Student: The target is the bacillithiol system protein YtxJ from Dyadobacter, and the site is a helix and its neighbouring loops.

Target: MNWIAINSEEEVQKIHQSGEYSIIYKHSPRCMTSLMAYRQLKMDVSASPEISTPIYIVDVISNRKESMAIADSFRVQHQSPQILVVKNGECIYDASHEAVSLRDTLAHIS

Starting 75-residue minibinder: DPPFTDQFRRDFRHFYRWHVRRGRAGIPLRIFADVFREMEYDERDTRRLLRRARRLVGEDGLVDLRRLLDFVMRR

Folding the sequences together gives this model.
Amino acid sequence: MNWIAINSEEEVQKIHQSGEYSIIYKHSPRCMTSLMAYRQLKMDVSASPEISTPIYIVDVISNRKESMAIADSFRVQHQSPQILVVKNGECIYDASHEAVSLRDTLAHIS
Amino acid sequence: DPPFTDQFRRDFRHFYRWHVRRGRAGIPLRIFADVFREMEYDERDTRRLLRRARRLVGEDGLVDLRRLLDFVMRR
């Protein structure tokens, strides 16, 4: 149940090169919508202990380079809050703002 | 009391929309308080908001979000 912080562009490239599913959550501190999404995600992840897919979190303010590297590497418009499902260097699913949902995210992971 | 700041009002509108889109007209007072404390607003504004929220808890134990929105938006 540990969220993995992304603190470097090297970490973004490792995720991009992975053949396994990864979930990436872009969080904006001091943003009400992002806080609401994050609180809901934490509750839902806690209620789903069977999840084996790594869940990454990136602070879009303090790690802006990493946040933009995700957008560039996966060819997805940068938004916040935003959740992505990625695999084999491609974004399979993304959702932003009020659409952020763990249930919808997991539906794109086999 | 002075009006809430523009930032506080915008944030409250976002909070309100989040719950309305999920079909919630009210939420438990404790959850409401936790969210607004986590945002680290001015302590006076937070206390003022929470005092009003306590008066707007219905018989179902939920804070009436629309009535609280009206309070926050007053000039």

Tutor: Every structure here is computed, and every binding outcome is inferred from those structures, not measured. Each step mutates the parent, the best binder so far, and contacts run from binder residue to target residue.

Student: In the binder's second helix, F36 touches target M32, while M39 touches R30, C31, M32 and L35. Is F36→N + M39→Q a stronger or weaker binder than the start?

Tutor: Much stronger in the prediction, so it becomes the parent. N36 grazes target M32 and Q39 rests against it, while binder D11 gains hydrogen bonds to M32 and T33. The changes may let the first helix seat better.

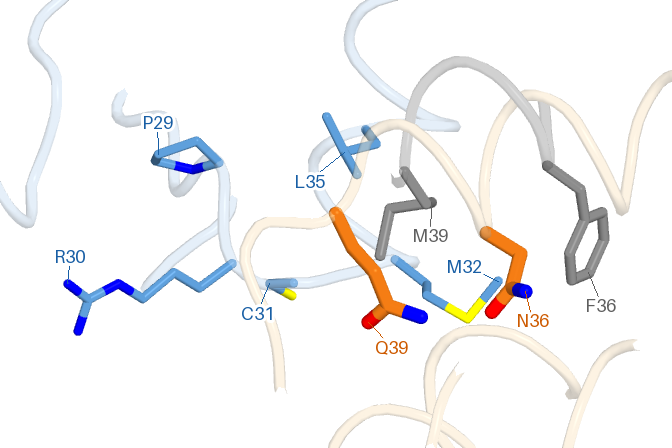
F36→N + M39→Q near target M32 and L35, with old side chains gray, new ones orange and target residues blue. Here and below, any dashes link polar atoms that lie close in one sampled model; the text counts only contacts that most of the models share.

Student: Binder H14 touches target T33 and H97 and hydrogen-bonds to E98; I31 touches M36. Is binding better with H14→Q + I31→F?

Tutor: No, it is predicted to be far worse. Q14 keeps only H97, F31 reaches L35, M36 and R39, and binder D11 loses hydrogen bonds to T33. The extra packing apparently cannot replace the polar contacts.

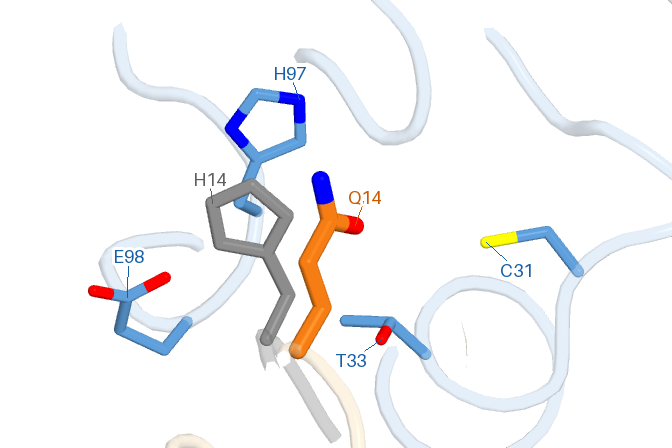
H14→Q beside target T33, H97 and E98.

Student: Binder D11 hydrogen-bonds to target M32 and T33; W18 covers T33, M36, A37, Q40 and E98. Is D11→H + W18→H bad news for binding?

Tutor: Yes, very bad news in the prediction, with no reliable pose. Histidine probably replaces neither aspartate's hydrogen bonding nor tryptophan's broad nonpolar face.

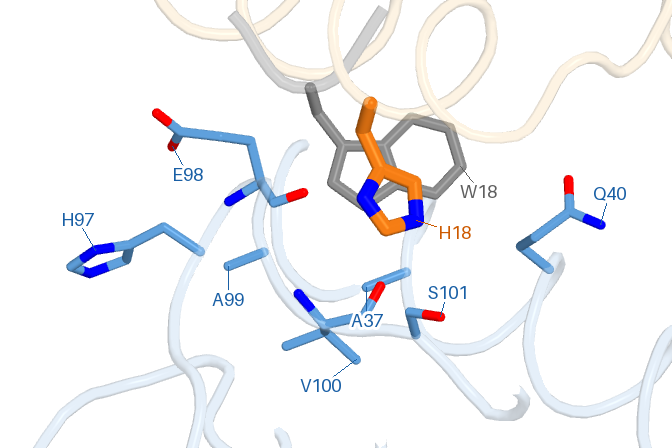
W18→H near target A37, Q40 and E98.

Student: Binder F15 lies against target M32, T33 and M36, and R17 against E98. Is F15→R + R17→L likely to reinforce the interaction?

Tutor: No, it is predicted to undermine it severely, leaving no dependable pose. Burying a charge between methionines is a plausible cost.

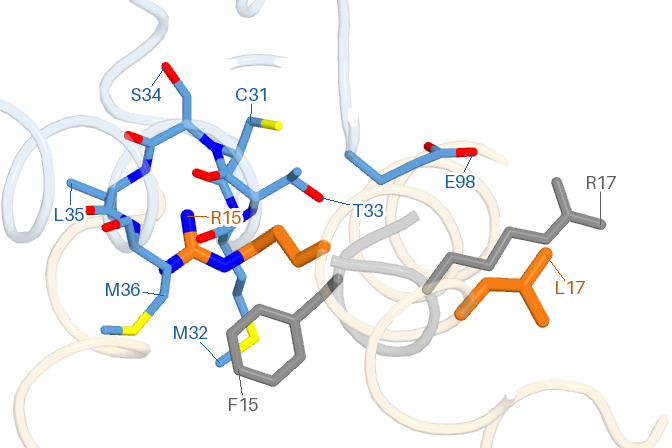
F15→R + R17→L overlaid on the parent's pose, near target M32, M36 and E98.

Student: Binder H14 and F15 both touch target T33. Would H14→F + F15→Q leave binding unaffected?

Tutor: No, predicted binding drops sharply, and the placement is uncertain. Position 14 can no longer hydrogen-bond to target E98 and position 15 loses its ring; either could matter.

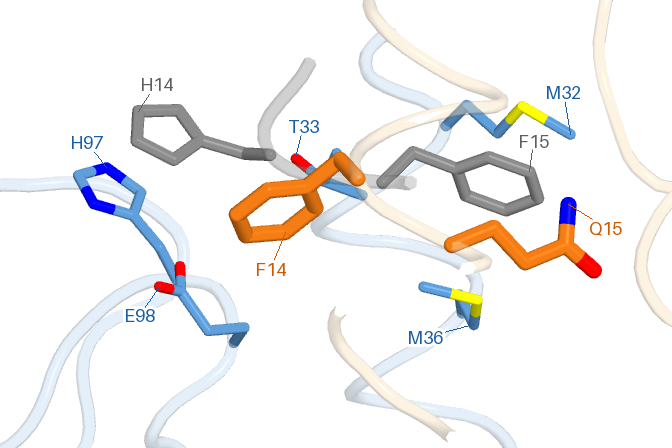
H14→F + F15→Q beside target T33, M36 and E98.

Student: Binder E38 touches target L35 and forms a salt bridge with R39; loop residue E40 shares a backbone hydrogen bond with P29. Should I expect E38→W + E40→K to boost binding?

Tutor: No, expect a steep decline. The pose shifts, W38 meets M32, and K40 only brushes R30 and C31. Removing acids near the target's arginines probably hurts.

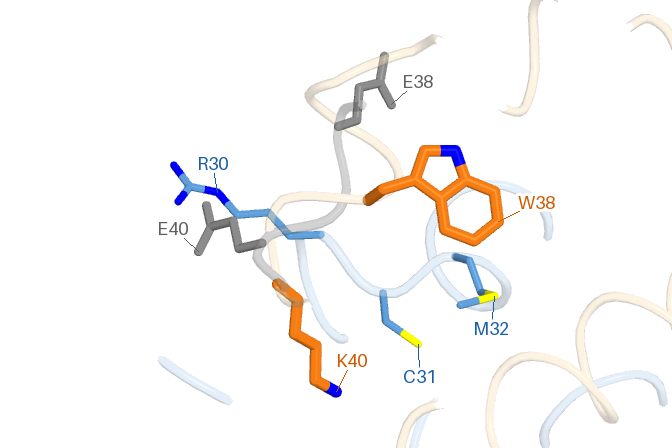
E38→W + E40→K near target R30 and M32, with the parent overlaid on the variant's pose.

Student: Binder W18 spans target M36 and E98 among others, and Q39 touches M32. Is W18→F + Q39→A stronger or weaker than the parent?

Tutor: Stronger as modelled, and both mutations carry forward. F18 keeps every partner but T33. Small A39 may let the following loop settle, since binder E40 gains a salt bridge to R30 and Y41 a hydrogen bond to M32's backbone. Binder R24 also bonds to Q40.

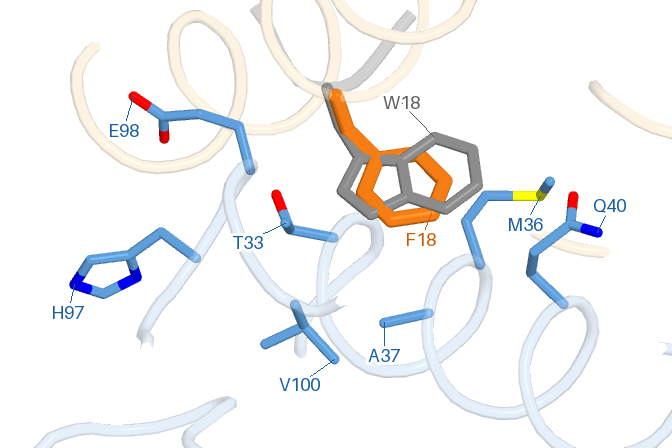
W18→F among target M36, A37, Q40 and E98.

Student: Binder R22 hydrogen-bonds to target V100's backbone, and F32 touches M32. Is binding better with R22→L + F32→Y?

Tutor: No, the prediction is much worse, without a trustworthy pose. Leucine's side chain cannot make that bond, and tyrosine's hydroxyl may fit poorly.

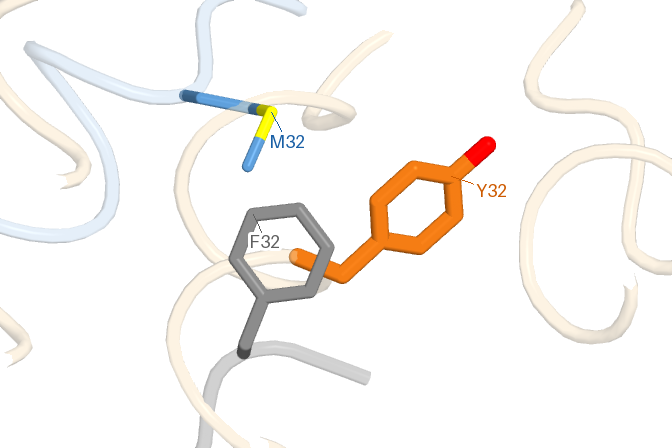
F32→Y overlaid on the parent's pose, beside target M32.

Student: Binder V35 contacts target M32, L35, M36 and R39, while N36 hardly reaches M32. Is V35→I + N36→I bad news?

Tutor: No, it is good news for predicted binding, and this becomes the parent. I35 keeps those partners. Binder I36 and F8 now press on M32, though I31 and F32 lose their contacts. A nonpolar residue at 36 probably suits the methionine better.

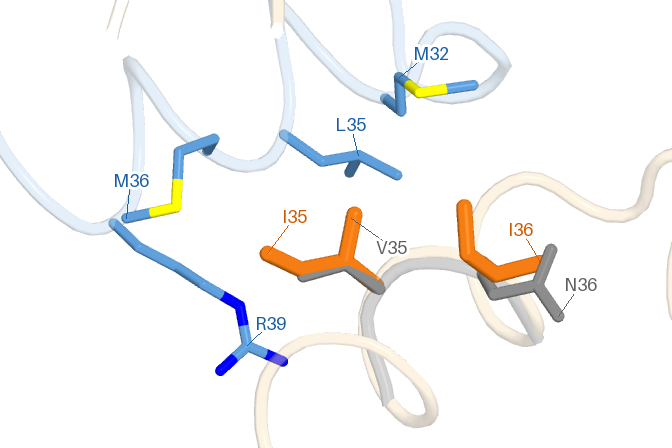
V35→I + N36→I facing target M32, L35, M36 and R39.

Student: Binder F15 sits against target M32 and M36, and loop residue R24 bonds to Q40. Is F15→H + R24→L likely to reinforce the interaction?

Tutor: No, it is expected to undermine it badly, and no clear pose emerges. Histidine may be too polar for the methionines, and leucine cannot hydrogen-bond to Q40.

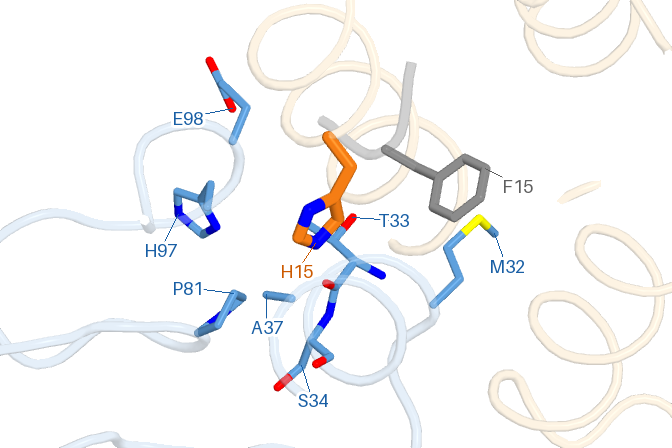
F15→H overlaid on the parent's pose, near target M32 and T33.

Student: Binder H14 bonds to target E98, and R22 to V100. Would H14→S + R22→T leave binding unaffected?

Tutor: No, computed binding drops. S14 hydrogen-bonds to T33 instead, and T22 makes no lasting contact. Both seem too short to reach the target's E98 loop.

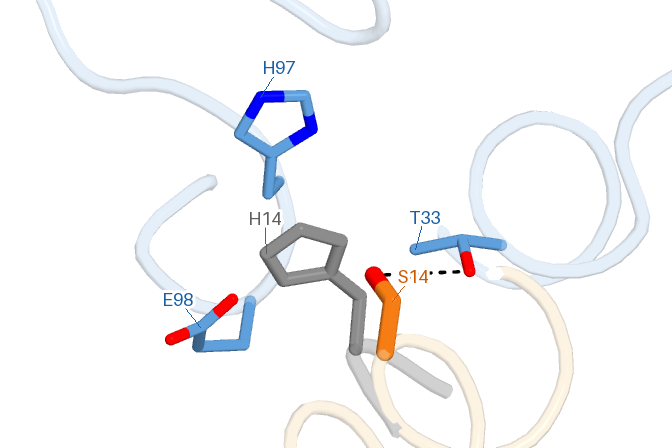
H14→S beside target T33, H97 and E98.

Student: Binder H19 touches target M36, and R24 bonds to Q40. Should I expect a boost from H19→L + R24→T?

Tutor: No, expect no real change, so the parent stays. L19 still touches M36, while T24 lets go of Q40. That bond looks dispensable, which points to F15→H as the likelier problem earlier.

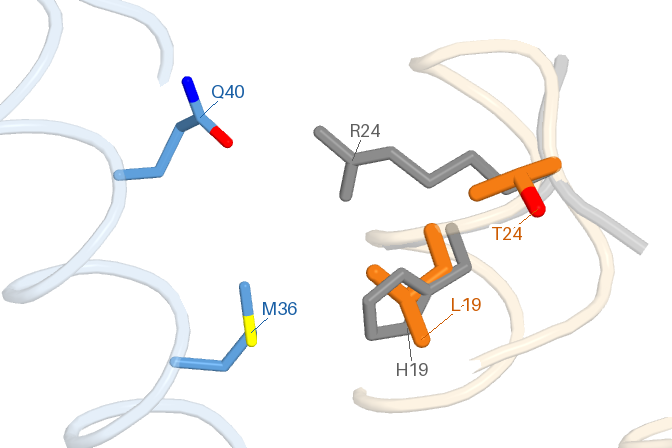
H19→L + R24→T near target M36 and Q40.

Student: Binder R21 touches target E98 and A99, bonds to E98's backbone and forms a salt bridge with D104; R22 bonds to V100. Is R21→K + R22→L stronger or weaker?

Tutor: Far weaker by prediction, with no settled pose. Keeping one positive charge is apparently not enough, perhaps because arginine donates hydrogen bonds in several directions.

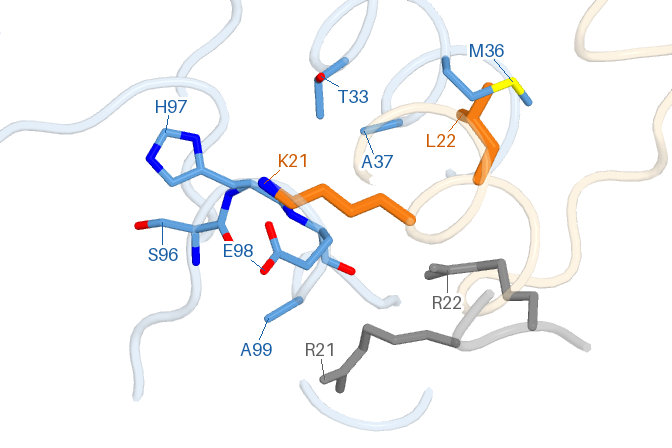
R21→K + R22→L overlaid on the parent's pose, near target E98 and A99.

Student: Binder R21 pairs with target D104, and I35 touches M32, L35, M36 and R39. Is binding better with R21→E + I35→F?

Tutor: No, it is modelled as far worse. E21 puts a negative charge near target E98, and F35 loses M32. Repulsion probably contributes, though the bulky ring may too.

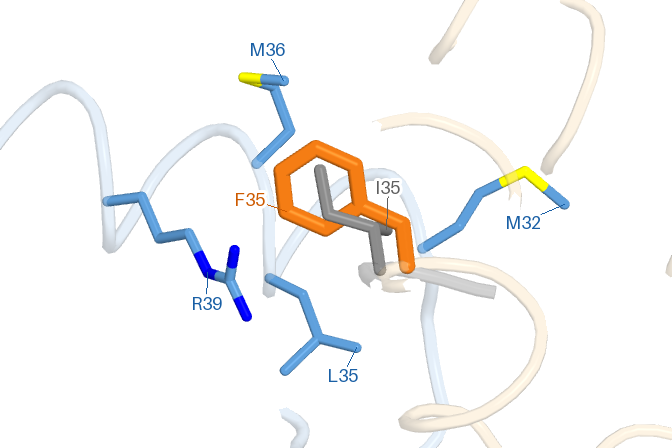
I35→F facing target M32, L35, M36 and R39.

Student: Binder F12 touches target M32, and D34 just grazes R39. Is F12→S + D34→E bad news?

Tutor: No, neither good nor bad in the prediction, and the parent stays. S12 nearly loses M32, while the longer E34 forms a salt bridge with R39. The effects may cancel, or both be small.

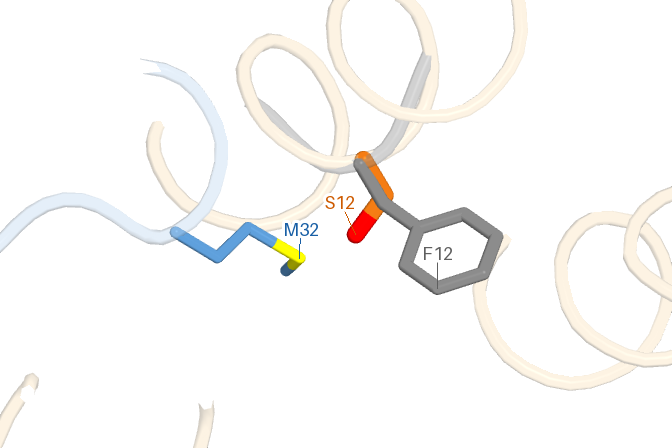
F12→S beside target M32.

Student: Binder D11 hydrogen-bonds to target M32 and T33; F18 touches M36, A37, Q40 and E98. Is D11→G + F18→Y likely to reinforce the interaction?

Tutor: No, it is predicted to undermine it. G11 loses those bonds, Y18 trades Q40 for T33, and binder R21 loses its bond to E98's backbone. The missing aspartate is a plausible cause, but is not isolated.

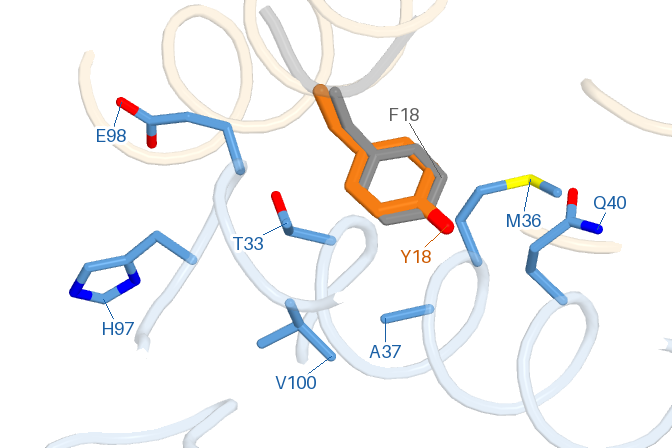
F18→Y among target T33, M36, Q40 and E98.

Student: With binder F12 on target M32 and D34 near R39, would F12→M + D34→E leave binding unaffected?

Tutor: Yes, essentially unaffected as modelled, so neither is kept. M12 maintains the M32 contact and E34 again pairs with R39, suggesting that this salt bridge adds little.

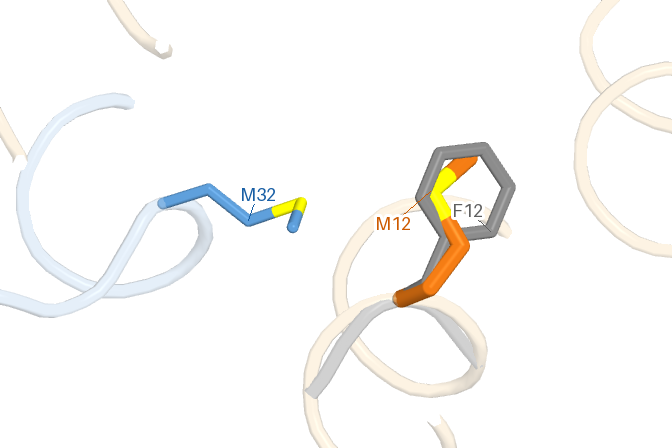
F12→M beside target M32.

Student: Binder I35 lies on the target helix, while T46, in the binder's third helix, has no stable target contact. Should I expect a boost from I35→V + T46→E?

Tutor: No, expect no change, and the parent stands. V35 loses M36, and E46 stays off the target. Since valine seems sufficient, N36→I probably supplied the earlier gain.

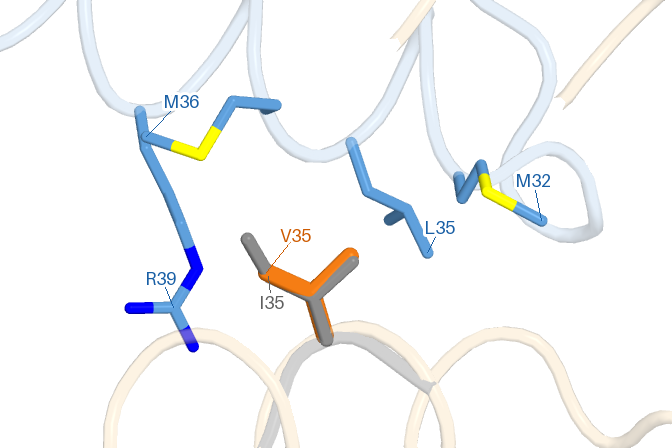
I35→V facing target M32, L35, M36 and R39.

Student: Binder R21 and R22 hold target E98, A99, V100 and D104. Is R21→H + R22→G stronger or weaker?

Tutor: Much weaker in the prediction. H21 only skims E98 and G22 has no persistent contact, so the helix end probably loses its anchor.

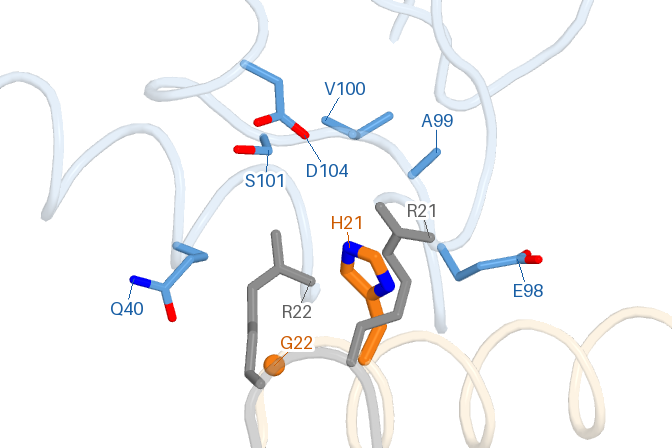
R21→H + R22→G near target E98, V100 and D104.

Student: Which design is best overall?

Tutor: The one carrying W18→F + V35→I + F36→I + M39→A, predicted to bind far better than the start, with a confidently modelled interface.

Its sequence: DPPFTDQFRRDFRHFYRFHVRRGRAGIPLRIFADIIREAEYDERDTRRLLRRARRLVGEDGLVDLRRLLDFVMRR

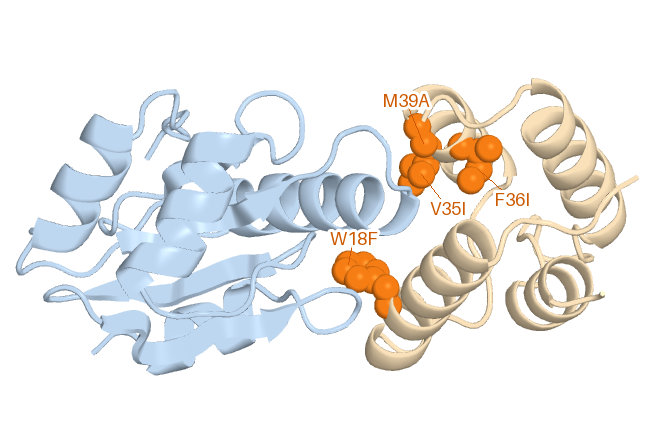
The whole complex, with the target pale blue, the binder pale orange and side chains that differ from the start as orange spheres.

Student: What does this target want from a binder?

Tutor: The predictions favor nonpolar cover for target M32 and M36: phenylalanines at binder 15 and 18, valine or isoleucine at 35, and isoleucine at 36, with a small alanine at 39. Around that core, they favor binder D11 and H14 for hydrogen bonds, arginines at 21 and 22 for the target's E98 loop and D104, and acids at 38 and 40 facing target R39 and R30. Binder positions 12, 19, 24 and 34 look tolerant.

They disfavor polar residues at 15, an acid at 21, replacing the arginine pair, and removing those two acids. Because the mutations come in pairs, each single-position preference remains an inference.